Side-chain recognition between a minibinder and a hemerythrin-like protein

The target, a hemerythrin-like domain-containing protein from Magnetospirillum (possibly a single domain of it): MDGLNVGVAALDEAHRDMFYLMGDLSEAVHAKSVRAALAMARDFVAKVEGHFDVEGEMMTRLGFPGAAVHQAKHAATRDKVIDLERALSDENLGLASSILGELESVYFRELLNEDMILANYSSAQAS

The starting binder, 82 residues long: VIDFANPTREEIQEIVDDPDLFEEFLEFMRERGSPELHEYLRLYEEWREENRNNPLMRQRRMQVLEFLVRLFRREERRAARQ

A model of the two together, with the target as the first chain:
Amino acid sequence: MDGLNVGVAALDEAHRDMFYLMGDLSEAVHAKSVRAALAMARDFVAKVEGHFDVEGEMMTRLGFPGAAVHQAKHAATRDKVIDLERALSDENLGLASSILGELESVYFRELLNEDMILANYSSAQAS
Amino acid sequence: VIDFANPTREEIQEIVDDPDLFEEFLEFMRERGSPELHEYLRLYEEWREENRNNPLMRQRRMQVLEFLVRLFRREERRAARQ
Repeated sequence: MDGLNVGVAALDEAHRDMFYLMGDLSEAVHAKSVRAALAMARDFVAKVEGHFDVEGEMMTRLGFPGAAVHQAKHAATRDKVIDLERALSDENLGLASSILGELESVYFRELLNEDMILANYSSAQAS
Repeated sequence: VIDFANPTREEIQEIVDDPDLFEEFLEFMRERGSPELHEYLRLYEEWREENRNNPLMRQRRMQVLEFLVRLFRREERRAARQ
């Protein structure tokens, strides 16, 4: 009965976890704690991939008509997260900081536009 | 009296649930926030106009509030650093 709503709640919880980890990662980069930042970045990659898998399954289950556009944005975000890990592996803190800023902007826009569109579609289907 | 720069979790819920208090929070961020924070405010306000009757509005207000507070506090911490 509430399986679709449980999916939306799981998406919101994942977004909050990624938001806080992204913030911690930003502080580690600002403090020049390269080893800590790299470990956090690897954790962030795993969380982002897990989140995208959950969203993908939800879009398939719902027949979400915007799935292709949403998945393209996922691919772009995935590329930035990979670049972040590479920048930290190269100890390029300036680049890492810039990529993190871009990811923060993506997070905020996705919070408002992409995930809200999916949540609205999910609510309409449940009526 | 709520400190909009550092609200408790309970105060966040009060701000989100009271439309007048939420507008006071937004005014605080307009007055005190950085240009970067103002850009996020602009994005939220545009979204709000398109989503006035969205059933998830309360949840999004809470998430946006948490984002803006964290950004504001981060900027204060970094300005206070030597």

The site lay on two helical stretches of the target, D12 to H30 and G101 to A119. Target F19, Y20, Y107, F108, L111, L112 and M116 offered hydrophobic surface, and D12, R16, E27, E104, R109 and D115 carried charge. The binder met them mainly with helices 3 and 4 and the loop between them. All structures and binding effects described here came from computation, and none from experiment. Each candidate was made from the template, the leading design at the time, and compared with it.

1. L43->E was predicted to leave binding about the same. In binder helix 3, L43 had rested against target F108 and R109, whereas the glutamate formed a salt bridge with R109. The ion pair may simply have offset the lost hydrophobic contact. The starting design remained the template.

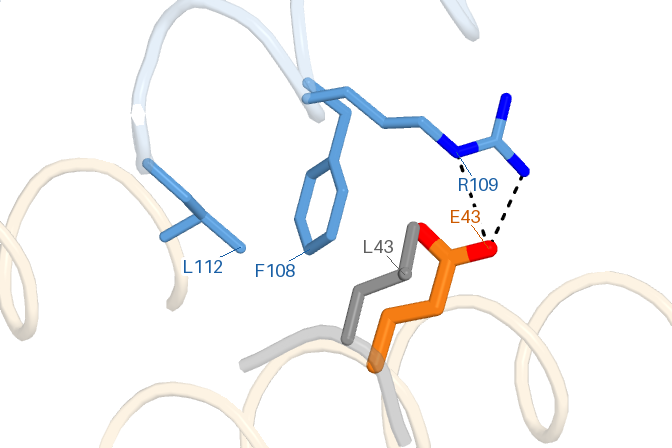
L43->E beside target F108, R109 and L112, with the old side chain in gray, the new one in orange and target residues in blue. These views use one predicted model apiece and draw its polar contacts as dashes; the discussion ignores those that don't recur across predictions.

2. With E27->R + L56->A + E75->Q, predicted affinity was essentially unchanged. Binder positions 27 (helix 2) and 75 (helix 4) had no lasting contact with the target in either form. In the loop, alanine still reached target M116 but no longer A119, suggesting that the leucine's extra reach mattered little. The mutations were not kept.

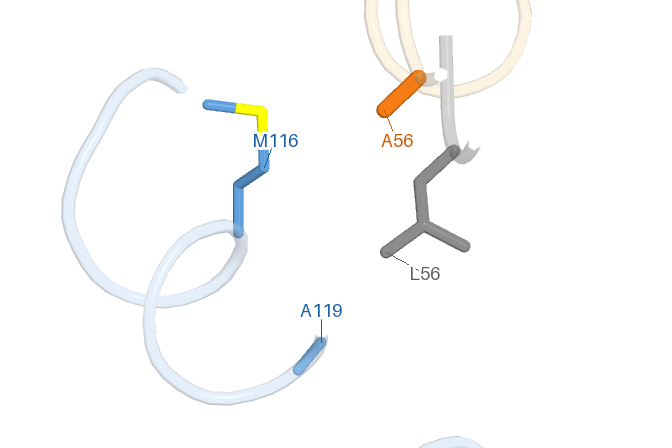
L56->A with target M116 and A119.

3. Y44->A was predicted to impair binding. This helix 3 tyrosine had only grazed target F108 and L112, and alanine retained a faint contact with F108. Binder M57 and Q59 gained contacts with target M116 and D12, respectively. These changes did not readily explain the decline, although the ring may have supported neighboring binder side chains. The template stood.

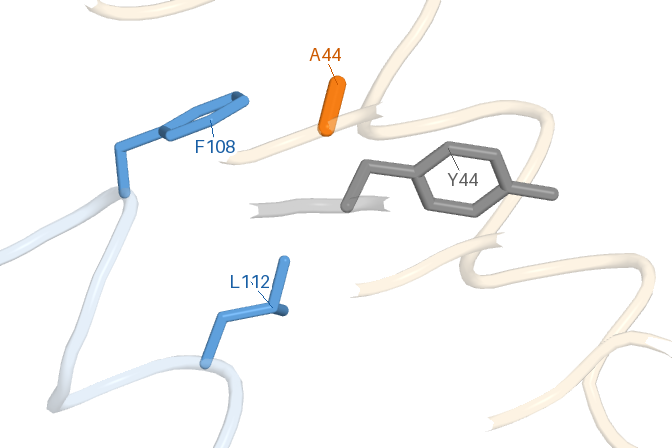
Y44->A next to target F108 and L112.

4. R70->V was predicted to improve binding. From helix 4, the arginine had stretched across target F19, Y20 and G23, hydrogen-bonding to the Y20 backbone and pairing with D24. Valine kept only the contacts with F19 and Y20, while binder E66 gained a hydrogen bond to Y20. A compact nonpolar group plausibly suited this aromatic patch better than a long, flexible, charged one. The candidate became the template.

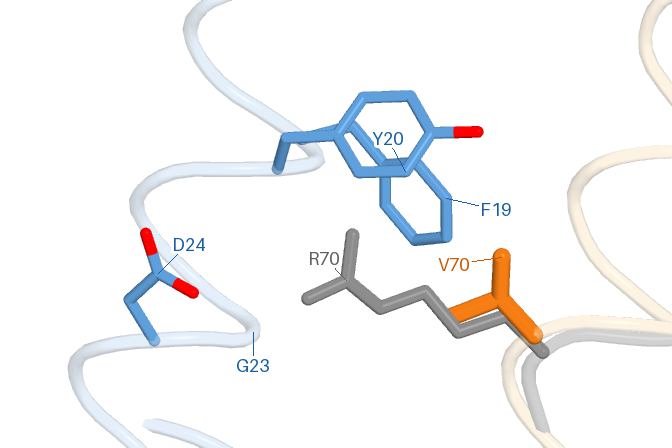
R70->V with target F19, Y20, G23 and D24.

5. Predicted affinity was higher with R78->W. Near the end of helix 4, arginine had made hydrogen bonds to target S26, a salt bridge to E27 and a contact with H30. Tryptophan lay against all of these residues and hydrogen-bonded to E27, though binder R74 lost its close fit against E27. The rigid indole probably helped by covering a broad surface while still donating a hydrogen bond. W78 joined V70 in the template.

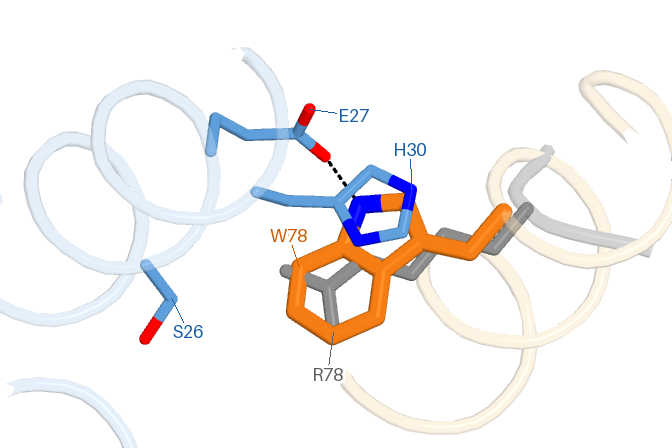
R78->W with target S26, E27 and H30.

6. R60->I + R74->K + R77->S, all in helix 4, was predicted to diminish binding. R60 had hydrogen-bonded to the backbone of target L111, touched L111, L112 and E114, and paired with D115; isoleucine instead met only M116. K74 preserved the salt bridge to target E104 but not the contact with S26, and S77 gave up the bridge to E27. Binder Y40 gained contact with target E104. The lost polar anchors were a likely cost, but no mutation could be singled out, and none was retained.

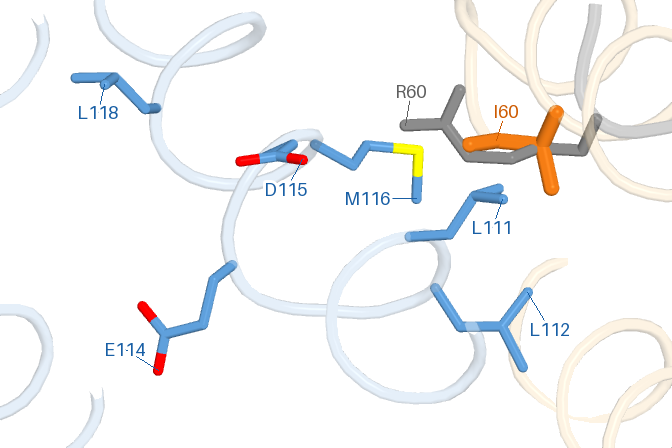
R60->I among target L111, L112, E114, D115, M116 and L118.

7. H38->Q + L41->V + R60->K was predicted to boost binding. The helix 3 positions, 38 and 41, did not engage the target before or after. Lysine kept the hydrogen bond to the target L111 backbone and the contact with L112, but lost the D115 salt bridge. Elsewhere, binder W47 and R74 gained hydrogen bonds to target N113 and S26, respectively, and binder L71 reached target F19. The interface may have settled more closely, though the credit belonged to the group. All three mutations entered the template.

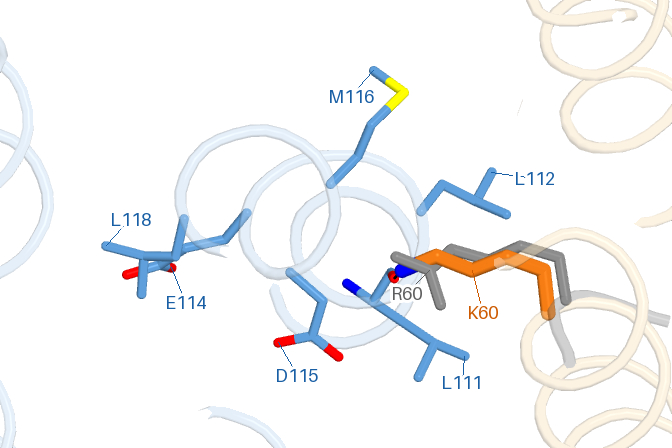
R60->K among target L111, L112, E114, D115, M116 and L118.

8. Predicted affinity was lower for L43->T + E66->M + F67->L. The binder adopted a different pose, and T43 lost the leucine's light touch on the target. In helix 4, E66 had paired with target R16 and hydrogen-bonded to Y20; methionine instead lay among H15, R16, F19 and F108. F67 had nestled against target F19, Y107 and F108, whereas leucine ended up by R109. Removing a polar anchor and an aromatic one together may have let the helix slip. The candidate was set aside.

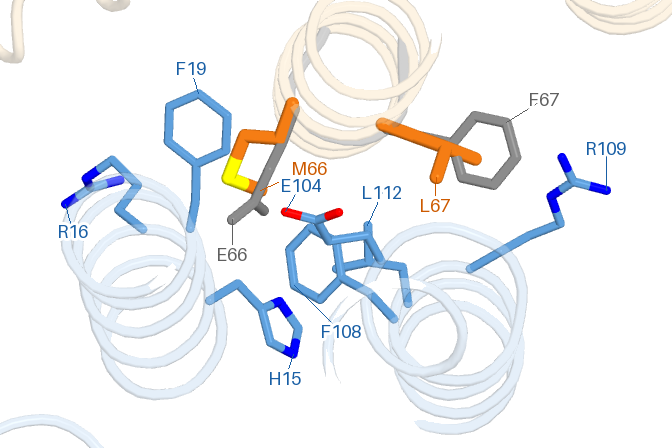
E66->M and F67->L, with the old binder overlaid on the new pose, near target R16, F19, F108 and R109.

9. Q59->E was predicted to be harmless. At the start of helix 4, a hydrogen bond to target D12 gave way to a close approach of like charges. That would ordinarily be unfavorable, so this contact probably counted for little. The template kept Q59.

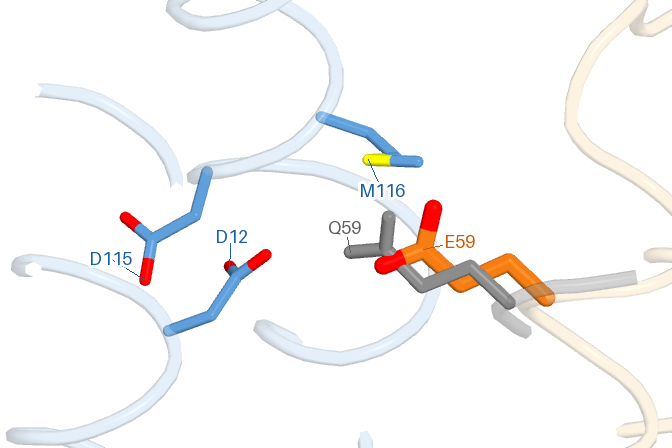
Q59->E with target D12, D115 and M116.

10. W47->L + Q59->E + F67->Y was predicted to impair binding severely. In helix 3, leucine touched target L112 and N113 but could not make the tryptophan's hydrogen bonds to them. E59 lost contact with target D12. Y67 kept target F19 and F108 but exchanged Y107 for L111, and smaller shifts occurred elsewhere. Since Q59->E alone had been tolerated, suspicion fell on the smaller side chain at 47 and the added hydroxyl at 67, without separating them. The template was unchanged.

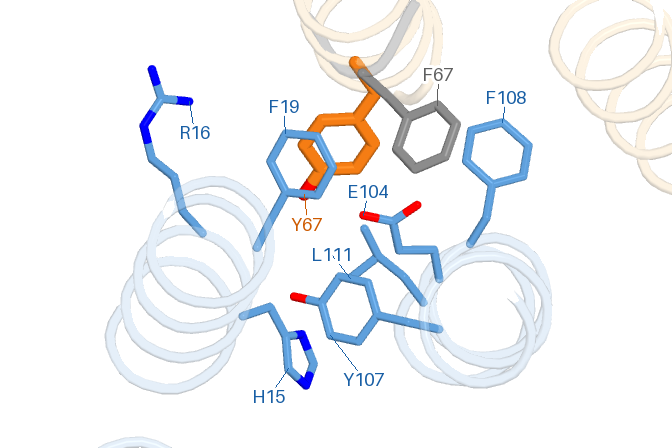
F67->Y amid target residues including F19, Y107, F108 and L111.

11. With F67->W alone, predicted affinity was much lower. Tryptophan still touched target F19, Y107 and F108 and extended to E104, so lost contacts could not account for the result. More likely, the larger ring fitted poorly in a space well matched to phenylalanine, a reading consistent with the leucine and tyrosine candidates. F67 stayed.

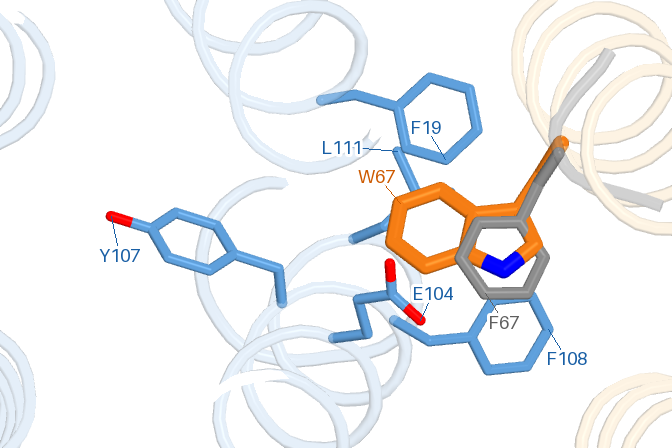
F67->W with target F19, E104, Y107, F108 and L111.

12. L43->E + E50->A + R52->E made little difference to predicted binding. Where leucine had only brushed the target, E43 lay against F108 and again paired with R109. Binder positions 50 (helix 3) and 52 (loop) made no persistent contact either way. As in candidate 1, the salt bridge brought no evident advantage, and the template was retained.

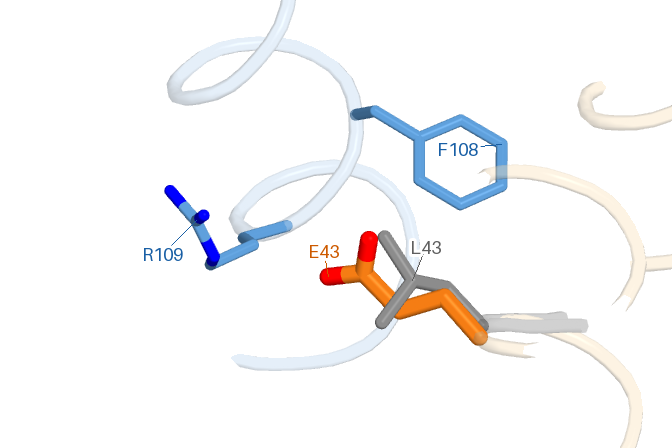
L43->E beside target F108 and R109.

13. A5->G + L43->E + W47->F was predicted to be neutral for binding. Binder loop position 5 stayed clear of the target, and E43 again met target F108 and R109. Phenylalanine lost the tryptophan's hydrogen bonds but lay against target L112, N113 and M116, while binder L56 reached target N120. Nonpolar contact may have compensated. Nothing was carried forward.

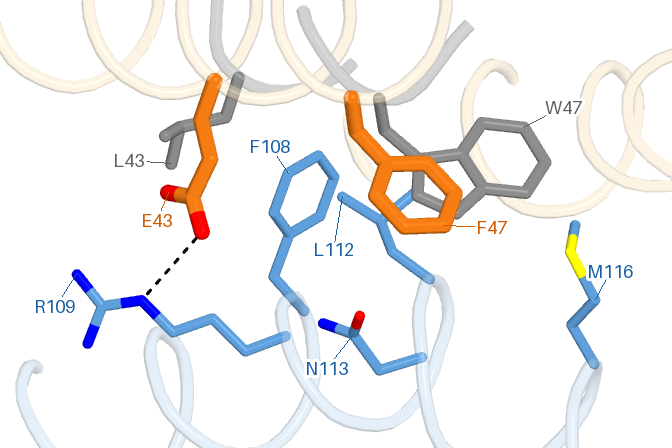
W47->F and L43->E with target F108, R109, L112, N113 and M116.

14. Y44->K + K60->Q + R81->T was predicted to be very harmful to binding, and the pose shifted. K44 and Q60 merely skimmed target M116, and the hydrogen bond from position 60 to the target L111 backbone disappeared. At the end of helix 4, T81 traded a salt bridge with target E27 for a faint contact with H30. Binder W47 also lost its hold on target L112 and N113. The combination apparently loosened both ends of the interface and was discarded.

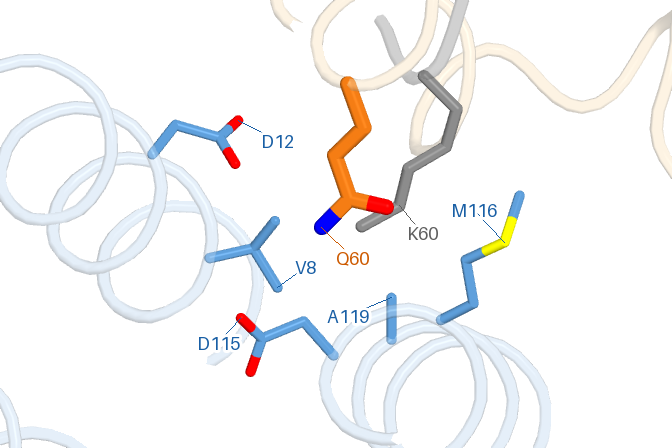
K60->Q, with the old binder overlaid on the new pose, near target D12, D115, M116 and A119.

15. W47->F on its own left predicted affinity about level. The phenyl ring stayed against target L112, without the hydrogen bonds to the L112 backbone and N113. Those bonds therefore seemed dispensable while an aromatic ring covered L112. The template kept W47.

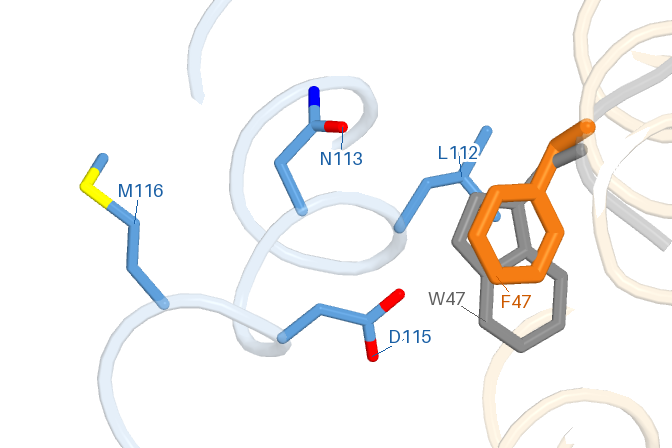
W47->F with target L112, N113, D115 and M116.

16. Y44->W was predicted neither to improve nor to impair binding. Tryptophan pressed against target L112, which tyrosine had only grazed, while binder W47 lost its hydrogen bond to target N113. Considered with the alanine and lysine candidates, this suggested a need for aromatic bulk at 44 that either ring could meet. Y44 was retained.

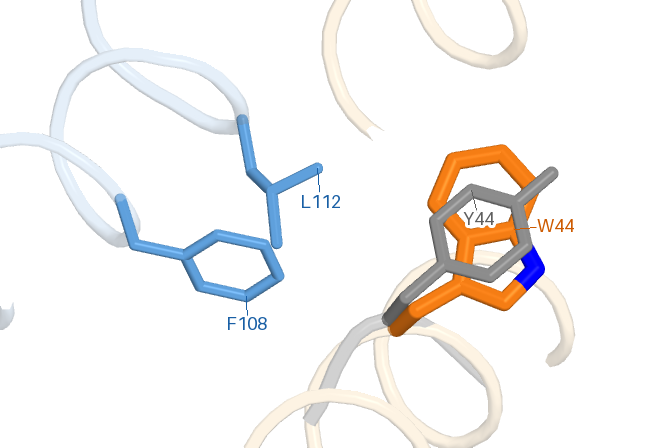
Y44->W next to target F108 and L112.

17. Y40->H + K60->P + R74->K was predicted to diminish binding greatly. In helix 3, histidine kept contact with target F108 but lost S105, including a backbone hydrogen bond. Proline touched target M116 in place of L111 and L112, and K74 kept the bridge to target E104 but released S26. Despite gains by binder Y44 and R58, the W47 bond to target N113 and the L71 contact with target F19 vanished. Proline cannot donate a hydrogen bond and may have distorted helix 4, but its effect was not isolated. The template stood.

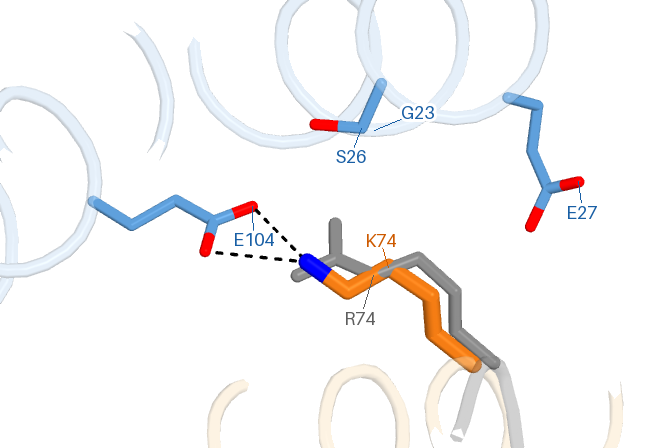
R74->K with target G23, S26, E27 and E104.

18. Y40->A was predicted to have little effect on binding. Alanine still touched target F108 but lost the contact and hydrogen bond with S105. Binder L43 moved against target R109, and W47 lost its bond to target N113. The tyrosine thus appeared expendable, hinting that the decline in candidate 17 owed more to positions 60 or 74. The mutation was not adopted.

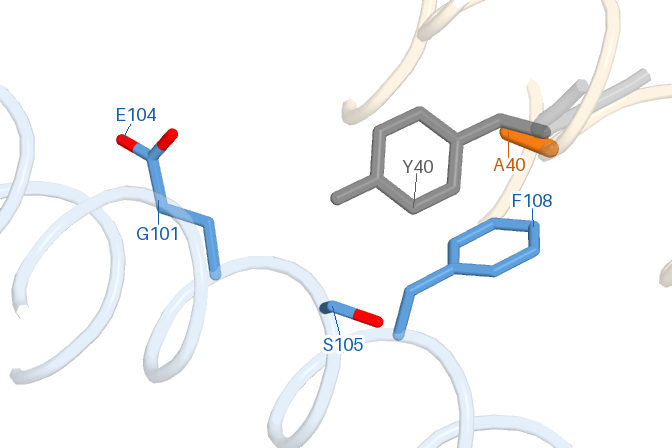
Y40->A with target G101, E104, S105 and F108.

The best design overall was candidate 7, carrying H38->Q + L41->V + R60->K + R70->V + R78->W. Its predicted binding was far better than that of the starting design, and its interface was modelled with confidence.

The final sequence: VIDFANPTREEIQEIVDDPDLFEEFLEFMRERGSPELQEYVRLYEEWREENRNNPLMRQKRMQVLEFLVVLFRREERWAARQ

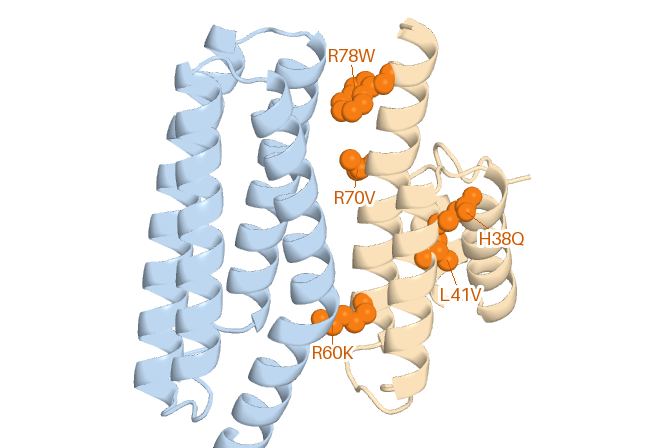
The whole final complex, with the target in pale blue, the binder in pale orange and the side chains that differ from the start as orange spheres.

For this target, the predictions favored an interface carried largely by binder helix 4: phenylalanine at 67 against target F19, Y107 and F108, compact nonpolar valine at 70 against F19 and Y20, and tryptophan at 78 across S26, E27 and H30. On evidence from grouped mutations only, they also favored a lysine or arginine at 60 reaching the target L111 backbone, glutamate at 66 for target R16 and Y20, and arginines at 74, 77 and 81 facing target E104 and E27. In helix 3, aromatic side chains at 44 and 47 suited the surface around target L112, while positions 40, 43, 56 and 59 tolerated the substitutions that tested them most directly.

The predictions argued most clearly against enlarging F67 to tryptophan or trimming Y44 to alanine, and more tentatively against any other replacement at 67, losing the basic side chain at 60 or shortening R74 to lysine. An added salt bridge to target R109 earned nothing in predicted affinity, and the clearest gains came from replacing arginines with uncharged side chains that suited the surface beneath them.